# Mutating a minibinder against a Solirubrobacterales glutaredoxin family protein

Target sequence: MTSVVTLYGRHGCHLCEEAKTALLEICRRGARFELEEVDIEGDEQLQRTMLELIPVIDVNGRRVCELIFDMDAVLAGLDTVSA

Starting binder: NNDFLEERFYSPRYAADVRDRLREIFNRIYEDPRYRAIIEPKRPELEELRRELERVSRERLSPRERIRRYARIAKKLLRIMRVLRPRLEEIRNQ

Computed backbone of the complex, before any changes:
Amino acid sequence: MTSVVTLYGRHGCHLCEEAKTALLEICRRGARFELEEVDIEGDEQLQRTMLELIPVIDVNGRRVCELIFDMDAVLAGLDTVSA
Amino acid sequence: NNDFLEERFYSPRYAADVRDRLREIFNRIYEDPRYRAIIEPKRPELEELRRELERVSRERLSPRERIRRYARIAKKLLRIMRVLRPRLEEIRNQ
Repeated sequence: MTSVVTLYGRHGCHLCEEAKTALLEICRRGARFELEEVDIEGDEQLQRTMLELIPVIDVNGRRVCELIFDMDAVLAGLDTVSA
Repeated sequence: NNDFLEERFYSPRYAADVRDRLREIFNRIYEDPRYRAIIEPKRPELEELRRELERVSRERLSPRERIRRYARIAKKLLRIMRVLRPRLEEIRNQ
């Protein structure tokens, strides 16, 4: 089973761009997951609930990061699936 | 290889981006009239966090320590926002 990492963000979000770059690098280095990007501007409900929180990262539907990228939290989320 | 991620996430640029985002969150909280009544019970805490953000931004700190300090501020801020979220959703549905 391949894990899914979901990144919630929006266009013009500098921290979201940095989070995406980090996730792609982790994947390039051998972490096995698919990256799903969700643009919150396309969903009014997401904007109301997430605008203050982005970038938001879920691993397999479980929230691991809000606002500040935490590589250890992402990797731990991926390891939980492996266990 | 780890140097790439280290340089990006413990750099002066990243620290500045985090600071600016926290400032944006505080500004939004205070500018939106719908938030104003809801944040009153937490206003002293929010104001202290905002003051701390500005204090940390002026201190002479390594980028790593500065980001660590901002992360603590962000964690407290987001915890407060999580407490306020049910009230915000209630207002938006009206």

All structures and binding changes here are computed predictions, not laboratory measurements.

## Phe9→Trp, Arg21→Met, Leu78→His, Arg85→Ile

Binder Phe9 rests against target Phe69, and binder Leu78 against target Leu53 and Leu67. Both arginines hydrogen-bond to the target's backbone, Arg21 at Leu51 and Ile54, Arg85 at Thr49. Compared with the starting design, our first template, this variant is predicted to reduce affinity sharply.

The binder shifts, those hydrogen bonds disappear, and His78 loses target Leu67. Methionine and isoleucine side chains cannot donate hydrogen bonds, which probably contributes.

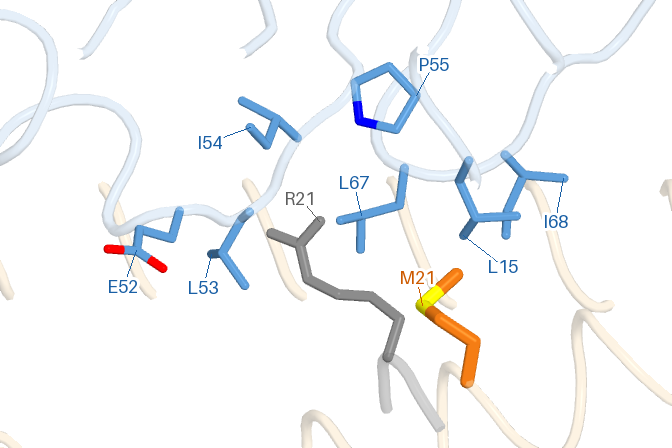
Arg21→Met, with the old side chain gray, the new one orange, and target residues including Leu15, Ile54 and Leu67 blue. Here and below, any dashes link polar atoms that lie close in one sampled model; the text counts only contacts that most of the models share.

## Phe9→Met, Leu78→Ile

Binder Phe9 touches target Glu18, Ala22 and Phe69; binder Leu78 touches target Leu53, Glu66 and Leu67. The predicted outcome for binding is an improvement, making this variant the template.

Met9 keeps the same partners, while Ile78 contacts just the two leucines. A better hydrophobic fit is plausible, though the contacts alone don't explain the gain.

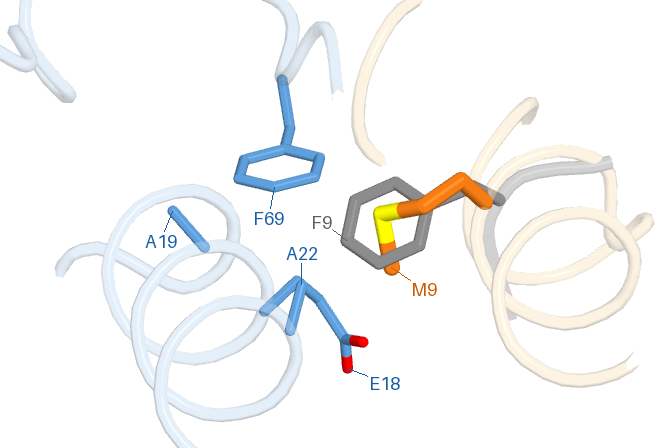
Phe9→Met beside target Glu18, Ala22 and Phe69.

## Asp17→Ala, Ile25→Val, Tyr35→Trp

Binder Asp17 lies on target Leu15, near the similarly charged Glu18, while binder Ile25 and Tyr35 graze target Glu52. The variant outperforms the template in predicted binding and replaces it.

Ala17 now meets target His14, Val25 and Trp35 both contact target Glu52, and the indole hydrogen-bonds to it. Binder Glu24 also gains a salt bridge to target Arg10. Reduced repulsion and the new polar contacts may both help.

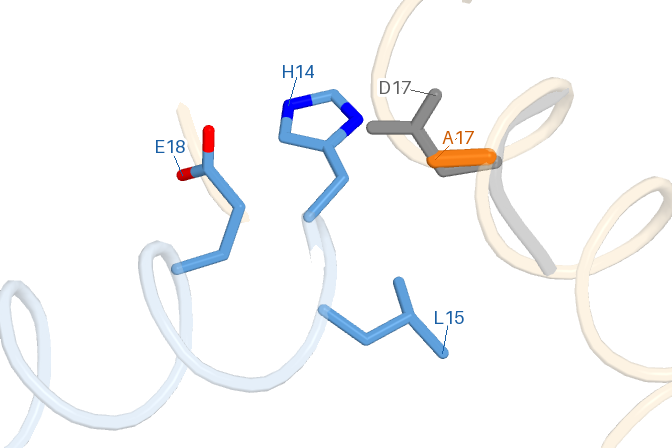
Asp17→Ala beside target His14, Leu15 and Glu18.

## Phe4→Tyr, Arg8→Leu

In the binder's first helix, Phe4 covers target Thr21 and Glu25, and Arg8 pairs with target Glu18. These mutations are predicted to preserve affinity, and the template stays.

Tyr4 retains target Glu25, and Leu8 settles against target Thr21 and Ala22. The lost salt bridge appears either dispensable or compensated.

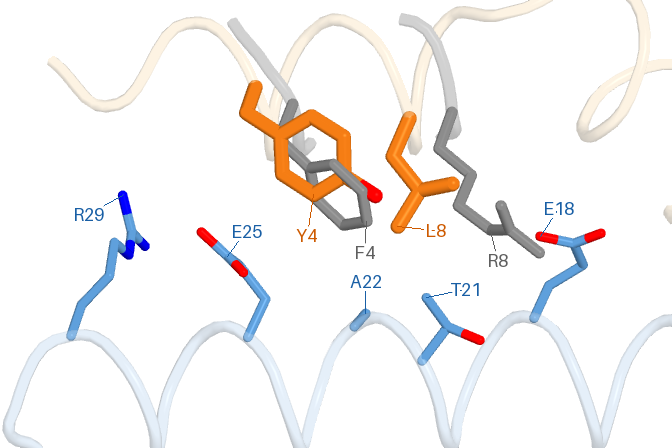
Arg8→Leu and Phe4→Tyr near target Glu18, Thr21, Ala22 and Glu25.

## Arg8→Lys, Val18→Gln, Arg34→Ile, Arg85→Ile

Binder Val18 sits against target Leu15 and Ile68. Binder Arg8 and Arg34 pair with target Glu18 and Glu52 respectively, and Arg85 brushes target Thr49. The computed outcome for binding is a large loss.

Of the new residues only Gln18 holds a contact, with target Ile68. Its amide probably suits that hydrophobic patch poorly, although the salt bridges vanish too.

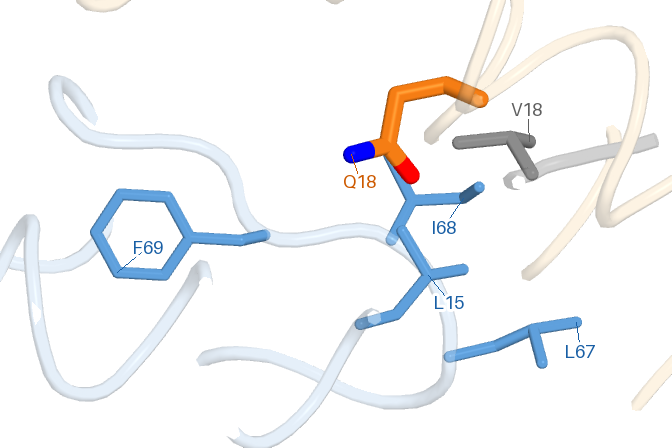
Val18→Gln beside target Leu15 and Ile68.

## Arg13→Leu, Leu22→Phe

Binder Arg13 and Leu22 scarcely reach target His14 and Leu67, respectively. This pair of mutations underperforms the template in modelled binding.

Leu13 has no lasting partner, while Phe22 gains target Ile68. The contacts offer no clear reason for the decline.

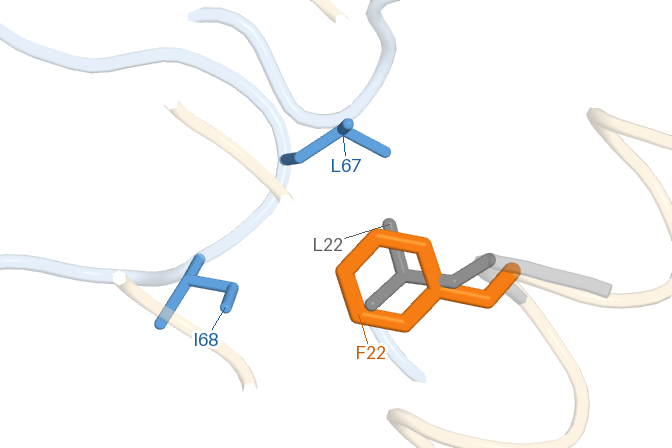
Leu22→Phe beside target Leu67 and Ile68.

## Ala74→Lys, Ile78→Leu

In the binder's fifth helix, Ala74 touches target Ile68, and Ile78 touches target Leu53, Glu66 and Leu67. The variant is expected to preserve affinity and is not carried forward.

Lys74 hydrogen-bonds to the backbone of target Glu66, but Leu78 loses target Leu53 and binder Arg82 loses its salt bridge to Glu66. Gains and losses may cancel.

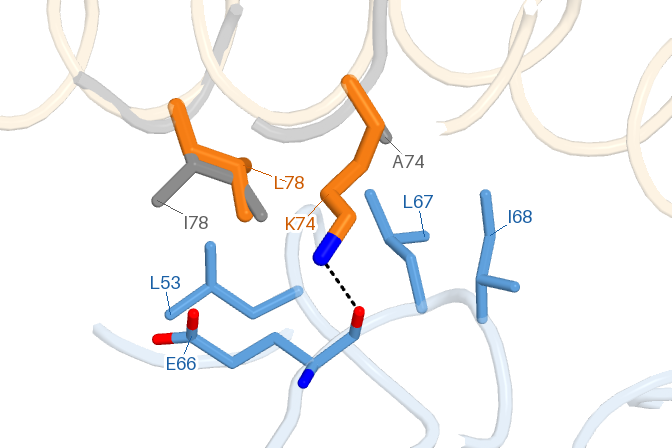
Ile78→Leu and Ala74→Lys near target Leu53, Glu66, Leu67 and Ile68.

## Met9→Ile, Val25→Ala, Ile78→Val

Binder Met9 contacts target Ala22 and Phe69, Val25 meets target Glu52, and Ile78 rests on target Leu53 and Leu67. The predicted result is much weaker binding.

Ile9 and Val78 keep the same partners, but Ala25 loses contact. Shortening two side chains plausibly loosens the packing, though branching at position 9 could also matter.

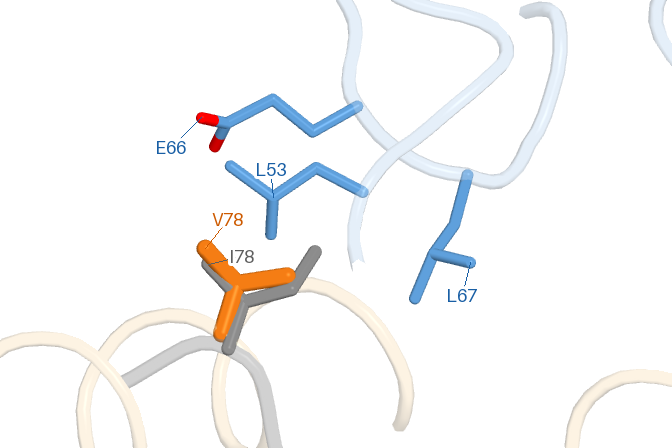
Ile78→Val beside target Leu53, Glu66 and Leu67.

## Arg13→Phe, Arg21→Asp, Glu24→Tyr, Arg34→Met

Binder Arg13 is peripheral, Arg21 grips the target's backbone, and binder Glu24 and Arg34 pair with target Arg10 and Glu52. The variant falls far below the template in predicted binding.

Phe13 finds target Glu18 and Tyr24 finds target Leu51, but both salt bridges go. Asp21 retains only target Leu15. A short carboxylate cannot donate hydrogen bonds to backbone carbonyls, likely part of the cost.

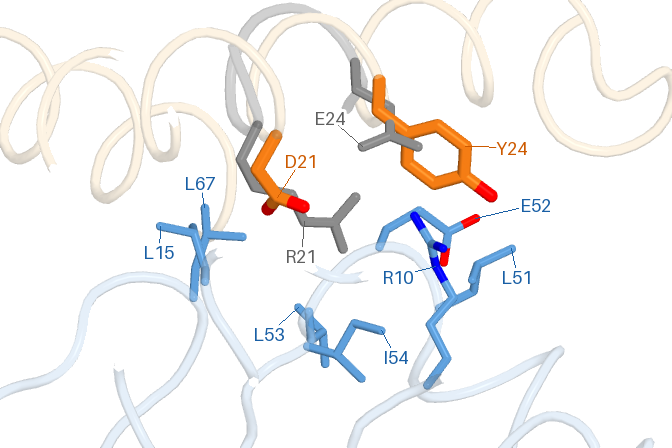
Arg21→Asp and Glu24→Tyr near target Arg10, Leu15, Leu51 and Ile54.

## Phe4→Trp, Arg21→Tyr, Arg28→Lys, Arg85→Gln

Binder Arg21 lies across target Leu15, Ile54 and Leu67, and Arg28 spans target Leu51 and Glu52. Binder Phe4 covers target Thr21 and Glu25, while Arg85 skims target Thr49. These mutations are predicted to reduce affinity greatly.

Tyr21 keeps the packing partners but hydrogen-bonds to the target's backbone at Glu52 and Ile54, releasing Leu51. Lys28 approaches the positive target Arg10, and binder Trp35 loses its hydrogen bond. Any of these could contribute.

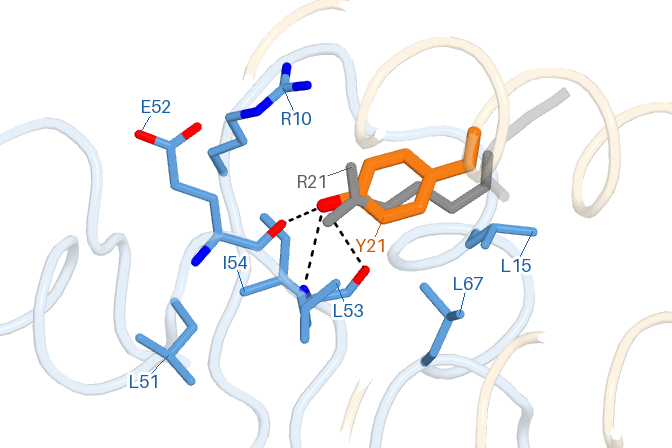
Arg21→Tyr among target Leu15, Glu52, Ile54 and Leu67.

## Ala17→Asp, Glu24→Arg, Trp35→Tyr, Ile78→Val

In the template, these binder residues meet target His14, Arg10, Glu52 and the Leu53/Leu67 patch, respectively. The modelled outcome for binding is a large loss.

Asp17 hydrogen-bonds to target His14 and Val78 keeps its neighbours, but Arg24 and Tyr35 disengage. Losing those polar contacts probably hurts, perhaps along with thinner packing from valine.

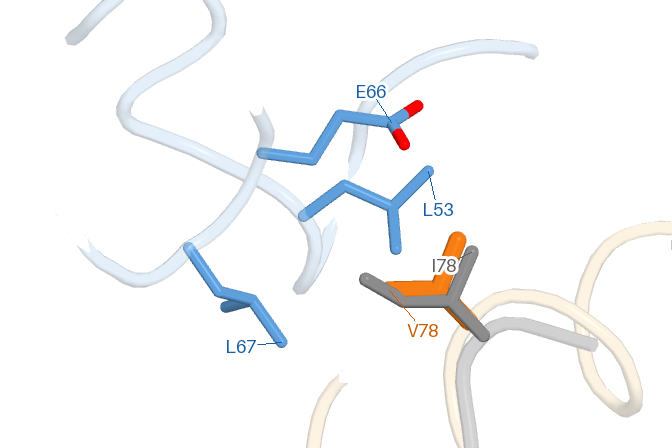
Ile78→Val with target Leu53, Glu66 and Leu67.

## Leu5→Glu, Glu24→Asp, Ile78→Trp

Binder Leu5 touches target Ala22, Glu25 and Met71, Glu24 pairs with target Arg10, and Ile78 covers target Leu53 and Leu67. The variant trails the template in predicted affinity.

Glu5 gains a salt bridge to target Arg29 but sheds packing, and Trp78 extends to target Glu52. Asp24 loses target Arg10, presumably for lack of reach.

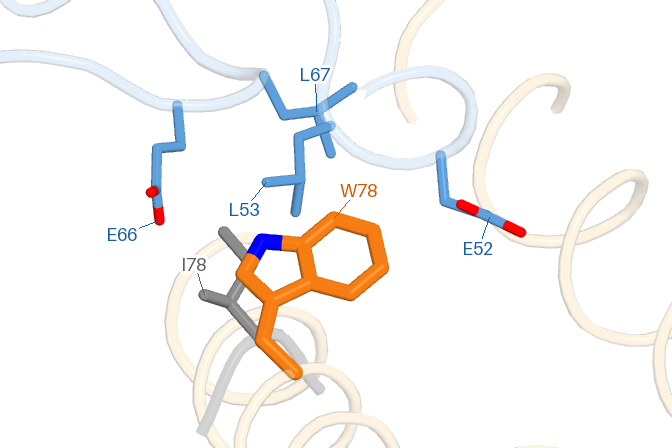
Ile78→Trp beside target Glu52, Leu53 and Leu67.

## Met9→His, Ala17→Gln, Arg21→His, Ala74→Tyr

Binder Met9 contacts target Ala22 and Phe69, the alanines touch target His14 and Ile68, and Arg21 holds the target's backbone. Relative to the template, the mutations are expected to reduce affinity substantially.

His21 keeps the bond to target Ile54 but not Leu51, and His9 loses target Ala22. Gln17 meets target Glu18 and Tyr74 hydrogen-bonds to target Glu66, apparently without compensating.

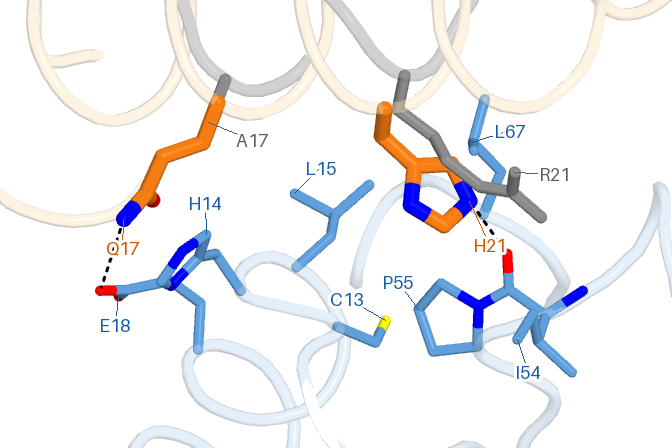
Arg21→His and Ala17→Gln near target His14, Leu15, Glu18 and Ile54.

## Asn1→Ser, Tyr10→Phe, Tyr30→Phe, Arg34→Leu

Binder Asn1 grazes target Arg29, neither tyrosine has a stable target partner, and Arg34 pairs with target Glu52. The predicted outcome for binding is an improvement, and this becomes the template.

None of the new residues contacts the target consistently. Binder Arg28 now leans on target Glu52, and binder Asp32 no longer sits near that like charge. The benefit may be indirect, and no single mutation can be credited.

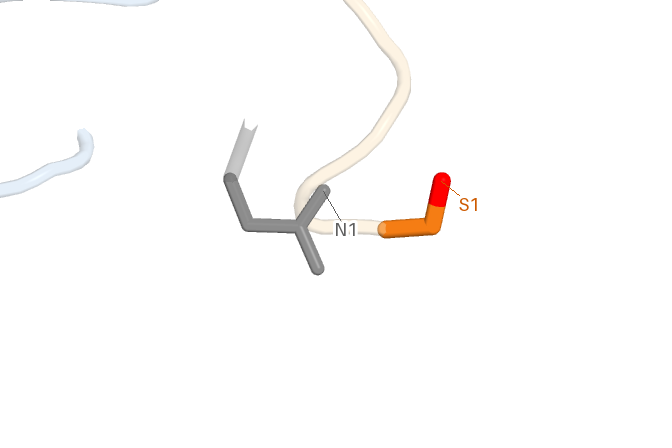
Asn1→Ser, with the old binder superposed on the new pose and no target residue near enough to draw.

## Arg21→Lys, Arg28→Trp

Binder Arg21 bonds to the backbone of target Leu51 and Ile54, and Arg28 forms a salt bridge with target Glu52. This variant greatly underperforms the template in computed binding.

Lys21 touches target Leu15 and Leu67 without the backbone bonds, and Trp28 touches target Glu52 without the salt bridge. Positive charge alone seems insufficient at position 21, though the tryptophan may share the cost.

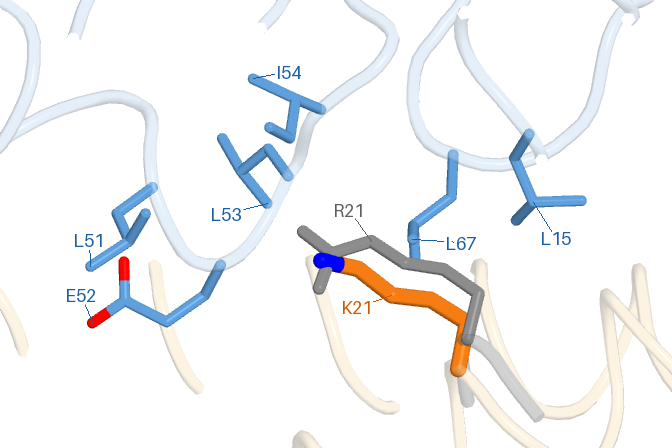
Arg21→Lys among target Leu15, Leu51, Ile54 and Leu67.

## Phe4→Glu, Glu31→Asn

Binder Phe4 lies on target Thr21 and Glu25, while binder Glu31 has no persistent contact. The mutations are predicted to preserve affinity, leaving the template unchanged.

Glu4 pairs with target Arg29, perhaps offsetting the lost aromatic packing, and Asn31 remains unengaged.

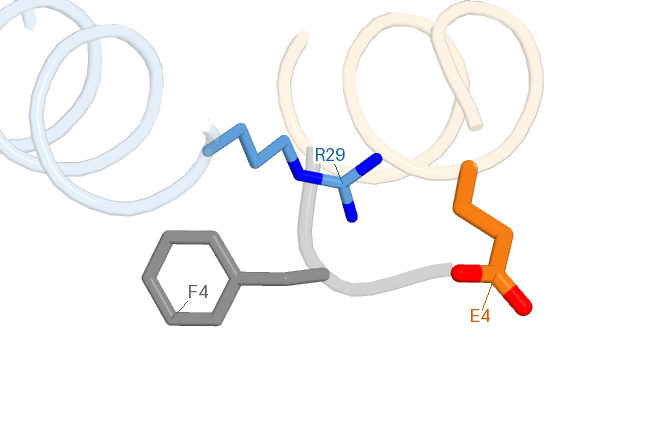
Phe4→Glu near target Arg29, with the old binder superposed on the new pose.

## Arg8→Asn, Glu89→Asp, Asn93→Ser

Binder Arg8 pairs with target Glu18, and binder Glu89 and Asn93 only brush target Arg48. The predicted outcome for binding is essentially no change, so the template stays.

All three replacements lack stable contacts, but binder Arg13 takes up the salt bridge to target Glu18, possibly covering for Arg8.

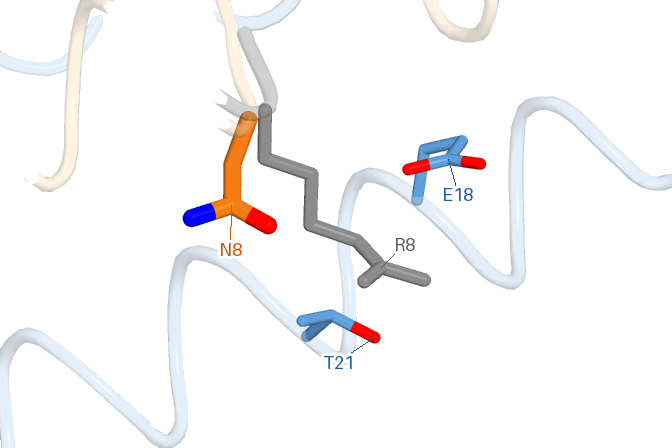
Arg8→Asn beside target Glu18 and Thr21.

## The resulting design

The best design carries Asn1→Ser, Phe9→Met, Tyr10→Phe, Asp17→Ala, Ile25→Val, Tyr30→Phe, Arg34→Leu, Tyr35→Trp and Leu78→Ile. It is predicted to bind far better than the starting binder, with a confidently modelled interface.

Final sequence: SNDFLEERMFSPRYAAAVRDRLREVFNRIFEDPLWRAIIEPKRPELEELRRELERVSRERLSPRERIRRYARIAKKLIRIMRVLRPRLEEIRNQ

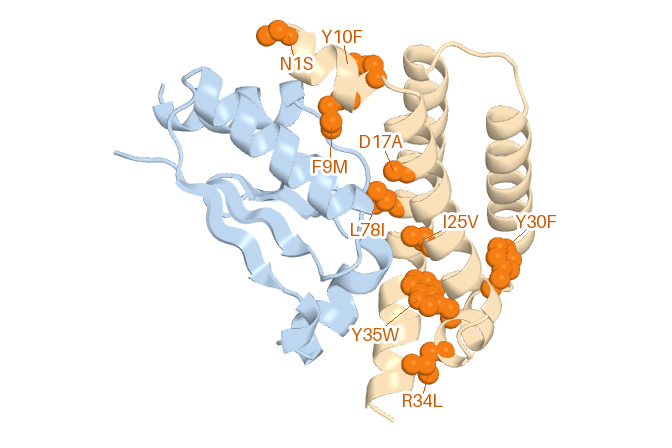
The final complex, with the target pale blue, the binder pale orange, and side chains that differ from the start as orange spheres.

## What this target wants

Because the mutations come in groups, preferences at single positions are inferences. The predictions most consistently favor arginine at binder position 21, lying across target Leu15, Ile54 and Leu67 while bonding to the backbone of Leu51 and Ile54. Every variant replacing it fares far worse.

They also favor medium-sized hydrophobic side chains: binder Met9 against target Ala22 and Phe69, Val18 against target Leu15 and Ile68, and Ile78 against target Leu53 and Leu67. Nearby, they prefer a small, neutral binder Ala17, a Glu24 long enough to reach target Arg10, and binder Val25, Arg28 and Trp35 around target Glu52.

Binder positions 4 and 8 appear tolerant. The predictions argue against an acid at 17, a polar residue at 18, shortening or reversing the charged side chain at 24, and valine, histidine or tryptophan at 78.